Q: What surface does this nanobody cover on its target, a SET domain-containing protein-lysine N-methyltransferase from Mesorhizobium?

Target: MVDKIFDRSNVVYVKNVPGKGRGLFANISFKLGDLIERAPTWEFDIEDGRFIDNTGLLEYYFARLDKGVTSNPPAWYIVFGLISIVNHSFNPNAKIIWTDEDSGAWASIVAIRDINVEEEITHRYTDISGYPSNINFIE

Starting nanobody: QVQLVESGGGLVQAGGSLRLSCAASGFDSSKYQMYWYRQAPGKEREWVAAISKRGGTTEYADSVKGRFTISRDNAKNTVYLQMNSLKPEDTAVYYCYVRKGKQYWGQGTQVTVSA

This is the structural model for those sequences.
């Protein structure tokens, strides 16, 4: 049998959302607490950020708030996965959880309620608190 | 093993200056953005200053801009925080911090600013 785990499960798919560009949708049902996707990231610092902010990547990178602090440190992440195209909602069905490992930071998107097949997967800005730019609030 | 050791804290009168040092060991700190945080009694830690891995860019919390300067000496694997025009509200434990896969904190150094 194949000796590697192949993550082509097709548990999510991409579709255009009128007025919002692309969005991520459930292709199976998810239960509260289910992992939807776990993706590696690339961290970039303030110097790199000044160049990246002048590119289209401005709309796709993430900030996070480190545990035990009250302010966003100036560090940001490119998530290498479909998490990067998940749309924001004030009534989300998912949230992003960050895990630090020797290989670097990982982002996981997990269901925070049951999600039906064909339902759009969304997250809330406050679930990614520490995002450095409030100008990117798009519902 | 990653270690960060802060020094240079102490008691100073308002308007005074202190210079903190963070000696890094167990890794090459010049490959990482380095940070100073502080924690006042009864509060969570707050970010104070950052210096990019290449050293060309610095950023500061609004509360310390114009008064504090972060710098690094890569030959010594050391990061500094020059604190000028100190105020009683700057009283805190100051921590050096790096994210090298995982988060690493120093033990902290106490800064106390008397009126």
């Amino acid at each position: 049998m194949v000796d590697k785990i192949f993550d082509r499960s097709n548990v999510v798919y991409v579709k255009n959302v009128p007025g919002k560009g692309r969005g991520l949708f459930a292709n199976i049902s998810f239960k509260l607490g289910d992992l939807i996707e776990r993706a590696p990231t690339w961290e970039f610092d303030i110097e790199d950020g000044r160049f990246i902010d002048n590119t289209g990547l401005l709309e796709y990178y993430f900030a996070r708030l480190d545990k035990g602090v009250t302010s966003n440190p100036p560090a940001w992440y490119i998530v290498f996965g479909l998490i990067s195209i998940v749309n924001h909602s004030f009534n989300p069905n998912a949230k992003i959880i960050w895990t630090d490992e020797d290989s670097g930071a990982w982002a996981s998107i997990v269901a925070i309620r049951d999600i039906n097949v064909e339902e759009e997967i969304t997250h809330r800005y406050t679930d990614i608190s520490g995002y450095p730019s409030n100008i990117n609030f798009i519902e | 093993q990653v270690q960060l050791v802060e020094s240079g804290g102490g008691l100073v009168q308002a308007g005074g200056s202190l210079r903190l040092s963070c000696a890094a060991s167990g890794f090459d700190s010049s490959k990482y953005q380095m940070y100073w945080y502080r924690q006042a009694p009864g509060k969570e830690r707050e970010w104070v200053a950052a210096i990019s891995k290449r050293g060309g860019t610095t950023e500061y919390a609004d509360s310390v801009k114009g008064r504090f300067t972060i710098s690094r000496d890569n030959a010594k694997n050391t990061v500094y925080l020059q604190m000028n025009s100190l105020k009683p509200e700057d009283t805190a434990v100051y921590y050096c911090y790096v994210r090298k896969g995982k988060q690493y904190w120093g033990q902290g150094t106490q800064v106390t600013v008397s009126a």

A: It covers an acidic patch around target residues Glu43 to Asp48, a loop from Arg64 to Ala75, and another acidic stretch at Asp100 to Asp102. Numbering is sequential along each chain. The structures and binding effects, however plausible, are computed rather than measured.

Q: With the starting nanobody as the reference, is binding gained or reduced with Thr58Arg/Glu59Leu?

A: Greatly reduced, in the prediction. In CDR2, Thr58 only grazes the target, while Glu59 rests on target Ile46 and forms a salt bridge with Arg50. Leucine cannot keep that bridge, but the mutant has no reliable modelled structure, so the cause is uncertain.

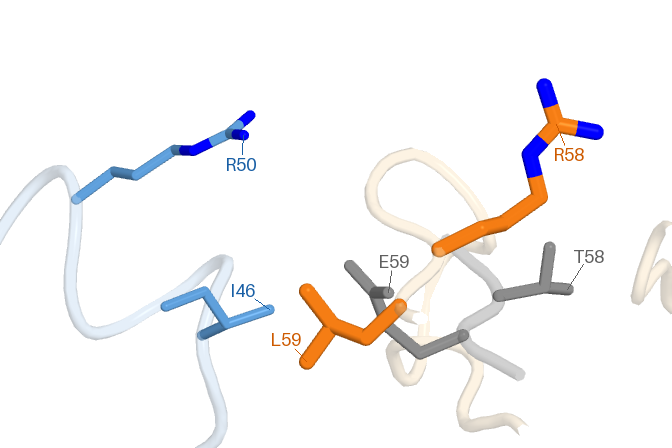
Thr58Arg/Glu59Leu beside target Ile46 and Arg50, with old side chains gray, new ones orange and target residues blue. Dashes in these pictures mark polar contacts in a single prediction; the text follows the consensus of the predictions, so the two can differ.

Q: Does Arg54Pro/Gly101Gln make this a weaker binder?

A: Yes, it is predicted to be much weaker. Proline removes Arg54's salt bridges to target Glu47 and Asp48 and restricts the CDR2 backbone. Glutamine adds bulk where Gly101, in CDR3, skims target Asp100 to Asp102. Either could be responsible.

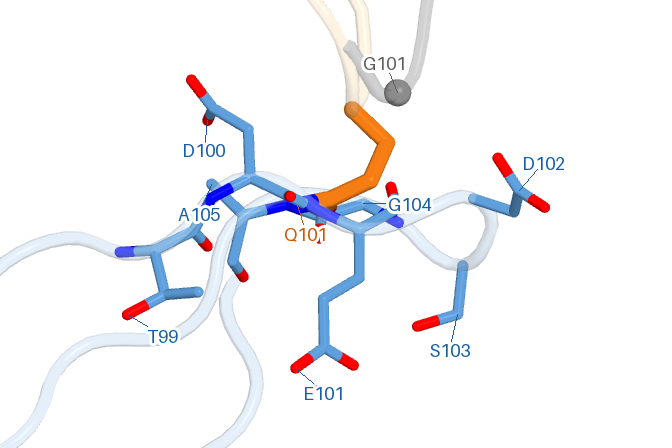
Gly101Gln, overlaid on the reference pose, near target Thr99 to Ala105.

Q: True or false: Ala50Met/Gln103Lys would outperform the reference.

A: False, it is expected to fall far short. The small Ala50 of CDR2 sits against target Pro74, where methionine may not fit. Lysine may also disturb the hydrogen bond from CDR3's Gln103 to target Asp100.

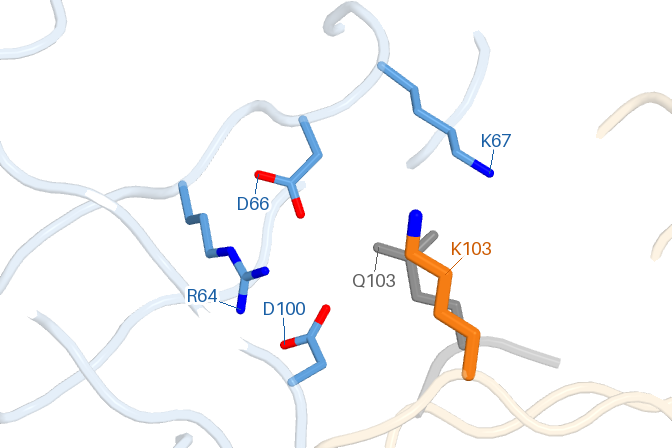
Gln103Lys near target Arg64, Asp66 and Asp100.

Q: How does Gln33Lys/Gln103Glu alter recognition of the target?

A: Predicted recognition worsens sharply. Gln33, in CDR1, hydrogen-bonds to the target backbone at Ile46 and Pro74, an arrangement lysine probably cannot copy. Glu103 would also put a negative charge beside target Asp100.

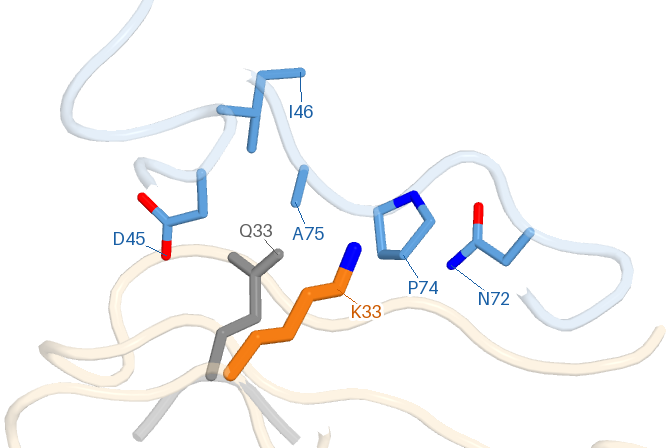
Gln33Lys among target Asp45, Ile46 and Pro74.

Q: Is Thr58Ile/Tyr97Met a poorer binder than the reference?

A: Yes, far poorer, as modelled. Thr58 has little contact to lose, whereas methionine lacks the hydroxyl for Tyr97's hydrogen bond from CDR3 to target Asp66. Without a dependable pose, these contacts do not explain so large a drop.

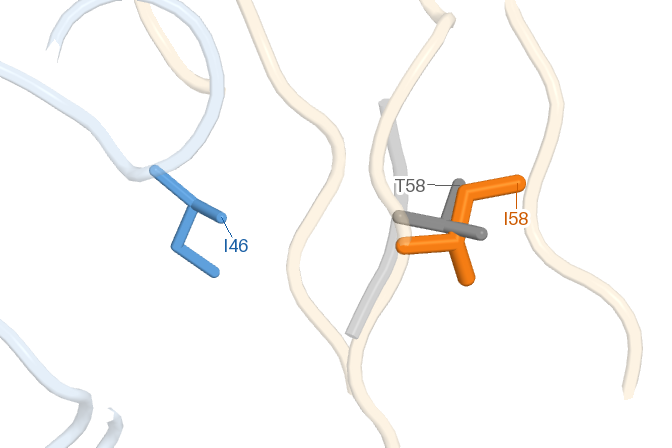
Thr58Ile beside target Ile46.

Q: Is binding gained or reduced with Gly56Tyr/Lys102Arg?

A: Gained, by prediction, and this mutant becomes the reference. In CDR2, Tyr56 lies against target Glu47, which glycine hardly reaches. In CDR3, Arg102 keeps the salt bridge to target Asp102. Elsewhere, binder Trp47 and Arg99 gain packing, while Gln33, Tyr35 and Arg45 lose contacts. The added packing may help, but neither mutation can be credited alone.

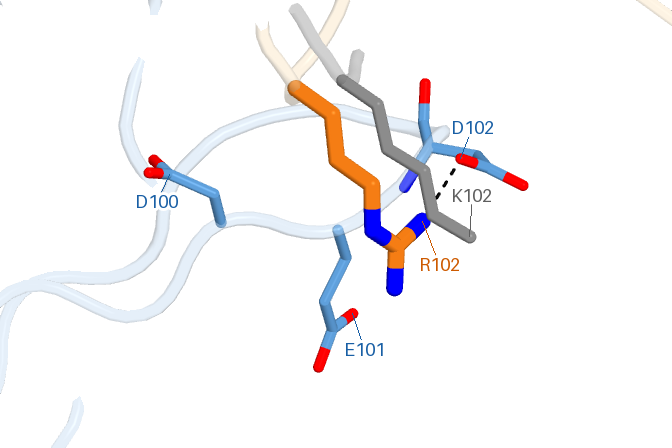
Lys102Arg beside target Asp100, Glu101 and Asp102.

Q: Would Tyr35Asn/Gly101Glu weaken binding?

A: Yes, the computed loss is large. Tyr35, in CDR1, now only brushes target Pro73, so its contacts explain little. Glu101 would bring bulk and negative charge to the target's Asp100 to Asp102 stretch, which plausibly repels it.

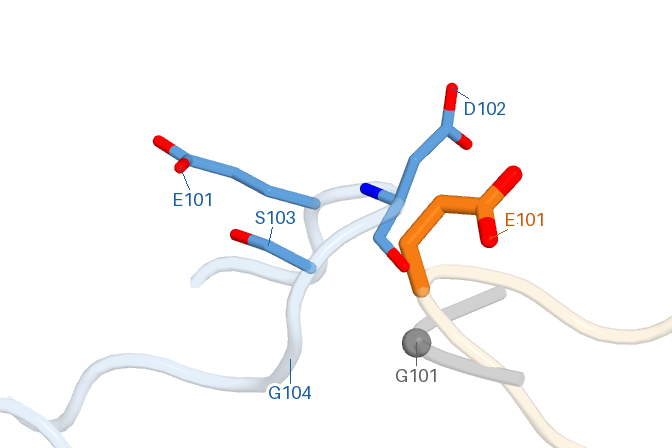
Gly101Glu, overlaid on the reference pose, near target Glu101 to Gly104.

Q: True or false: Ser52Gln/Gly55Arg would bind better than the reference.

A: False, it is predicted to bind far worse. Ser52 hydrogen-bonds to target Glu47, with Gly55 close by. Arginine's charge suits this acidic patch in principle, but larger side chains may crowd it or reshape CDR2.

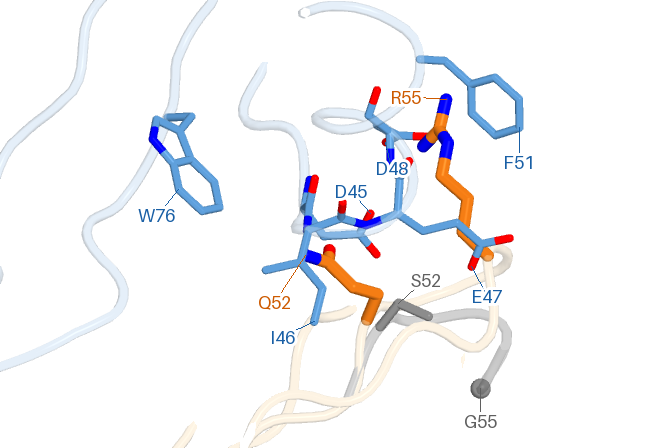
Ser52Gln/Gly55Arg, overlaid on the reference pose, near target Asp45 to Asp48.

Q: What does Thr57Phe/Tyr97Gln do to recognition?

A: Modelled recognition improves, and both mutations join the reference. Phe57, in CDR2, covers target Ile46, Glu47 and Arg50, as threonine does. Gln97 makes no lasting contact, so Tyr97's bond to target Asp66 appears dispensable. Binder Gln33 and Tyr35 gain hydrogen bonds to the target's Pro74 backbone, perhaps outweighing contacts lost by binder Ser52, Tyr56 and Arg99.

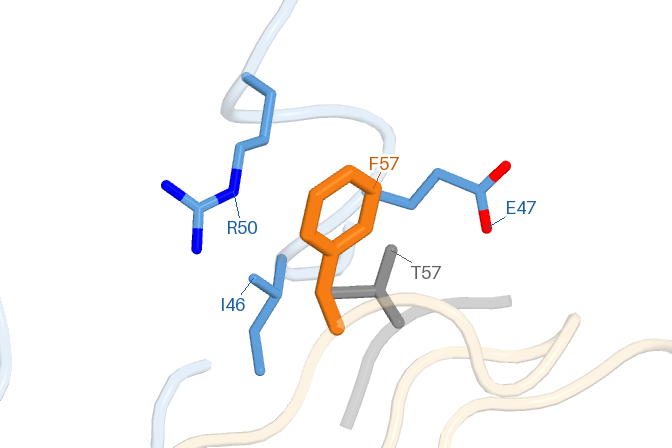
Thr57Phe against target Ile46, Glu47 and Arg50.

Q: Is Phe57Trp/Arg99Tyr a poorer binder than the reference?

A: Yes, much poorer, by prediction. Although near the target's positive Arg64, CDR3's Arg99 forms a salt bridge with target Asp66 and a hydrogen bond with Tyr77. Tyrosine gives up that charge pairing, and Trp57 may be too bulky.

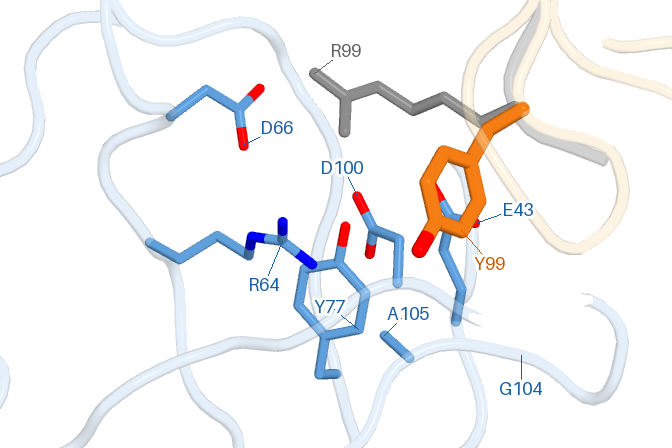
Arg99Tyr, overlaid on the reference pose, among target Glu43, Arg64, Asp66 and Tyr77.

Q: Is binding gained or reduced with Phe57Gly/Thr58Gly?

A: Neither; predicted binding is about the same, so the reference stays. Phe57's packing disappears, and position 58 remains marginal. In possible compensation, binder Ser52 and the Arg54 backbone gain hydrogen bonds to target Glu47.

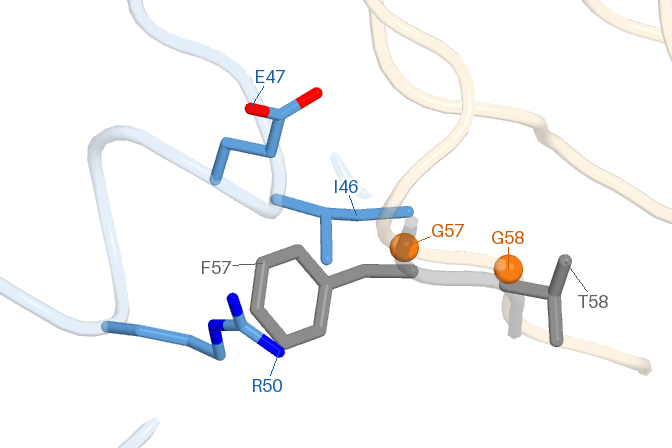
Phe57Gly/Thr58Gly beside target Ile46, Glu47 and Arg50.

Q: I wonder whether Gln33His/Lys53Asn makes a weaker binder.

A: A far weaker one is predicted. Asparagine cannot keep the salt bridges from CDR2's Lys53 to target Asp45 and Asp48, and histidine may miss Gln33's hydrogen bonds to the target backbone.

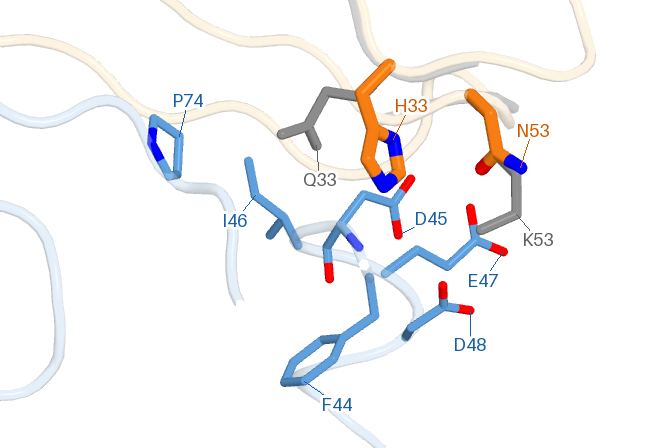
Gln33His/Lys53Asn, overlaid on the reference pose, near target Asp45, Ile46, Asp48 and Pro74.

Q: True or false: Phe57Gly/Glu59Lys would outperform the reference.

A: True, as modelled, and it becomes the new reference. Glu59 by now lacks its bridge to target Arg50. Lys59 keeps the packing against target Ile46 and Pro74 and also reaches Trp76, whose aromatic ring could suit a long, positive side chain. Gly57 again sheds packing while binder Ser52 and Arg54 gain bonds to target Glu47. The earlier tie points toward Lys59 as the helpful change, though that mutant also carries Thr58Gly.

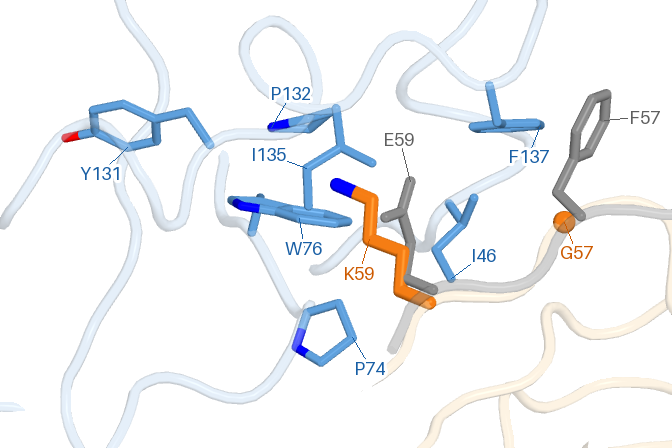
Phe57Gly/Glu59Lys near target Ile46, Pro74 and Trp76.

Q: How does Lys53Arg/Gly101Thr alter recognition?

A: Computed recognition worsens greatly. Arginine retains Lys53's charge but may fit target Asp45 and Asp48 differently. Threonine adds a branched side chain where Gly101 passes close to target Gly104 and Ala105, possibly without room for it.

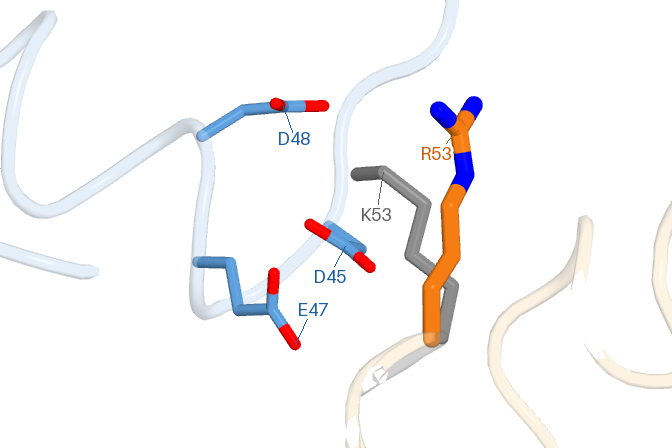
Lys53Arg, overlaid on the reference pose, beside target Asp45, Glu47 and Asp48.

Q: Is Ser52Pro/Arg102Tyr a poorer binder than the reference?

A: Yes, it is expected to be far poorer. Proline lacks the hydroxyl that Ser52 offers target Glu47. Arg102 lies along target Glu101, bonds to the Asp100 backbone and pairs with Asp102, a salt bridge tyrosine cannot form. Both losses could matter.

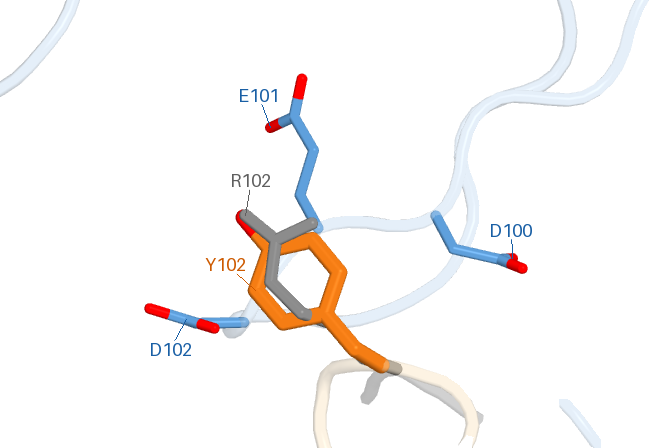
Arg102Tyr, overlaid on the reference pose, beside target Asp100 to Asp102.

Q: Is binding gained or reduced with Tyr35Arg/Gly101Ser?

A: Heavily reduced, in the prediction. Tyr35 now rests against target Pro73 and Pro74 and hydrogen-bonds to the latter's backbone. Arginine probably matches those prolines less well than an aromatic ring, and even serine may be too large at binder position 101.

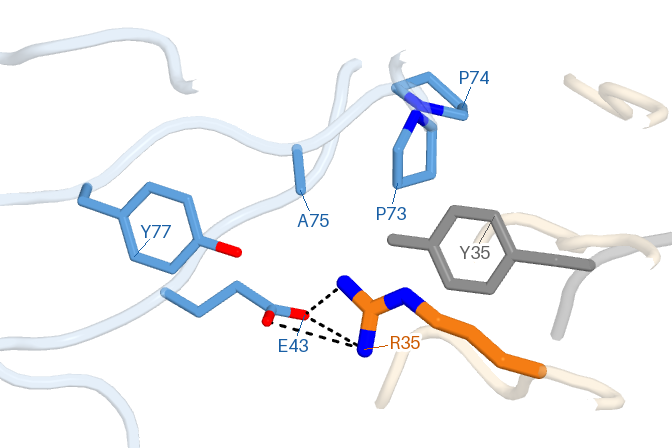
Tyr35Arg near target Pro73, Pro74 and Ala75.

Q: Which design is best overall?

A: The one carrying Gly56Tyr/Thr57Gly/Glu59Lys/Tyr97Gln/Lys102Arg. It is predicted to bind far better than the start, with moderate confidence in its modelled interface.

Its sequence: QVQLVESGGGLVQAGGSLRLSCAASGFDSSKYQMYWYRQAPGKEREWVAAISKRGYGTKYADSVKGRFTISRDNAKNTVYLQMNSLKPEDTAVYYCQVRKGRQYWGQGTQVTVSA

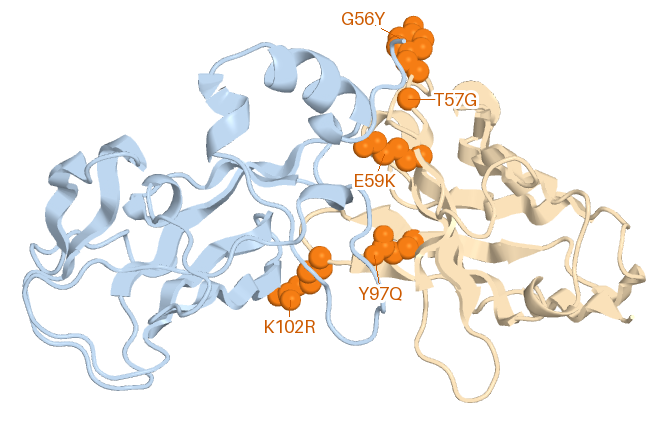
The whole final complex, with the target pale blue, the binder pale orange and side chains that differ from the start as orange spheres.

Q: What does this target want from a binder?

A: The predictions favor positive side chains facing its acids: binder Lys53 at target Asp45 and Asp48, Arg54 at Glu47, Arg99 at Asp66, and Arg102 at Asp102. They also favor neutral hydrogen bonding from binder Gln33, Ser52 and Gln103, with the CDR2 backbone and Tyr56 gathered around target Glu47.

The target's Pro73 and Pro74 suit the binder's aromatic Tyr35 and Trp47, with small Ala50 alongside and Lys59 extending to target Trp76. Binder framework residues Tyr37, Glu44 and Arg45 hold the neighboring part of that loop. Binder position 57 accepts phenylalanine or glycine, and position 97 needs no direct contact.

The predictions argue against removing the retained positive charges, putting proline in CDR2, or enlarging binder Ala50, Ser52, Gly55 or Gly101. Every mutant replacing Gly101 fares much worse, but all mutations come in pairs, so each single-position warning remains an inference.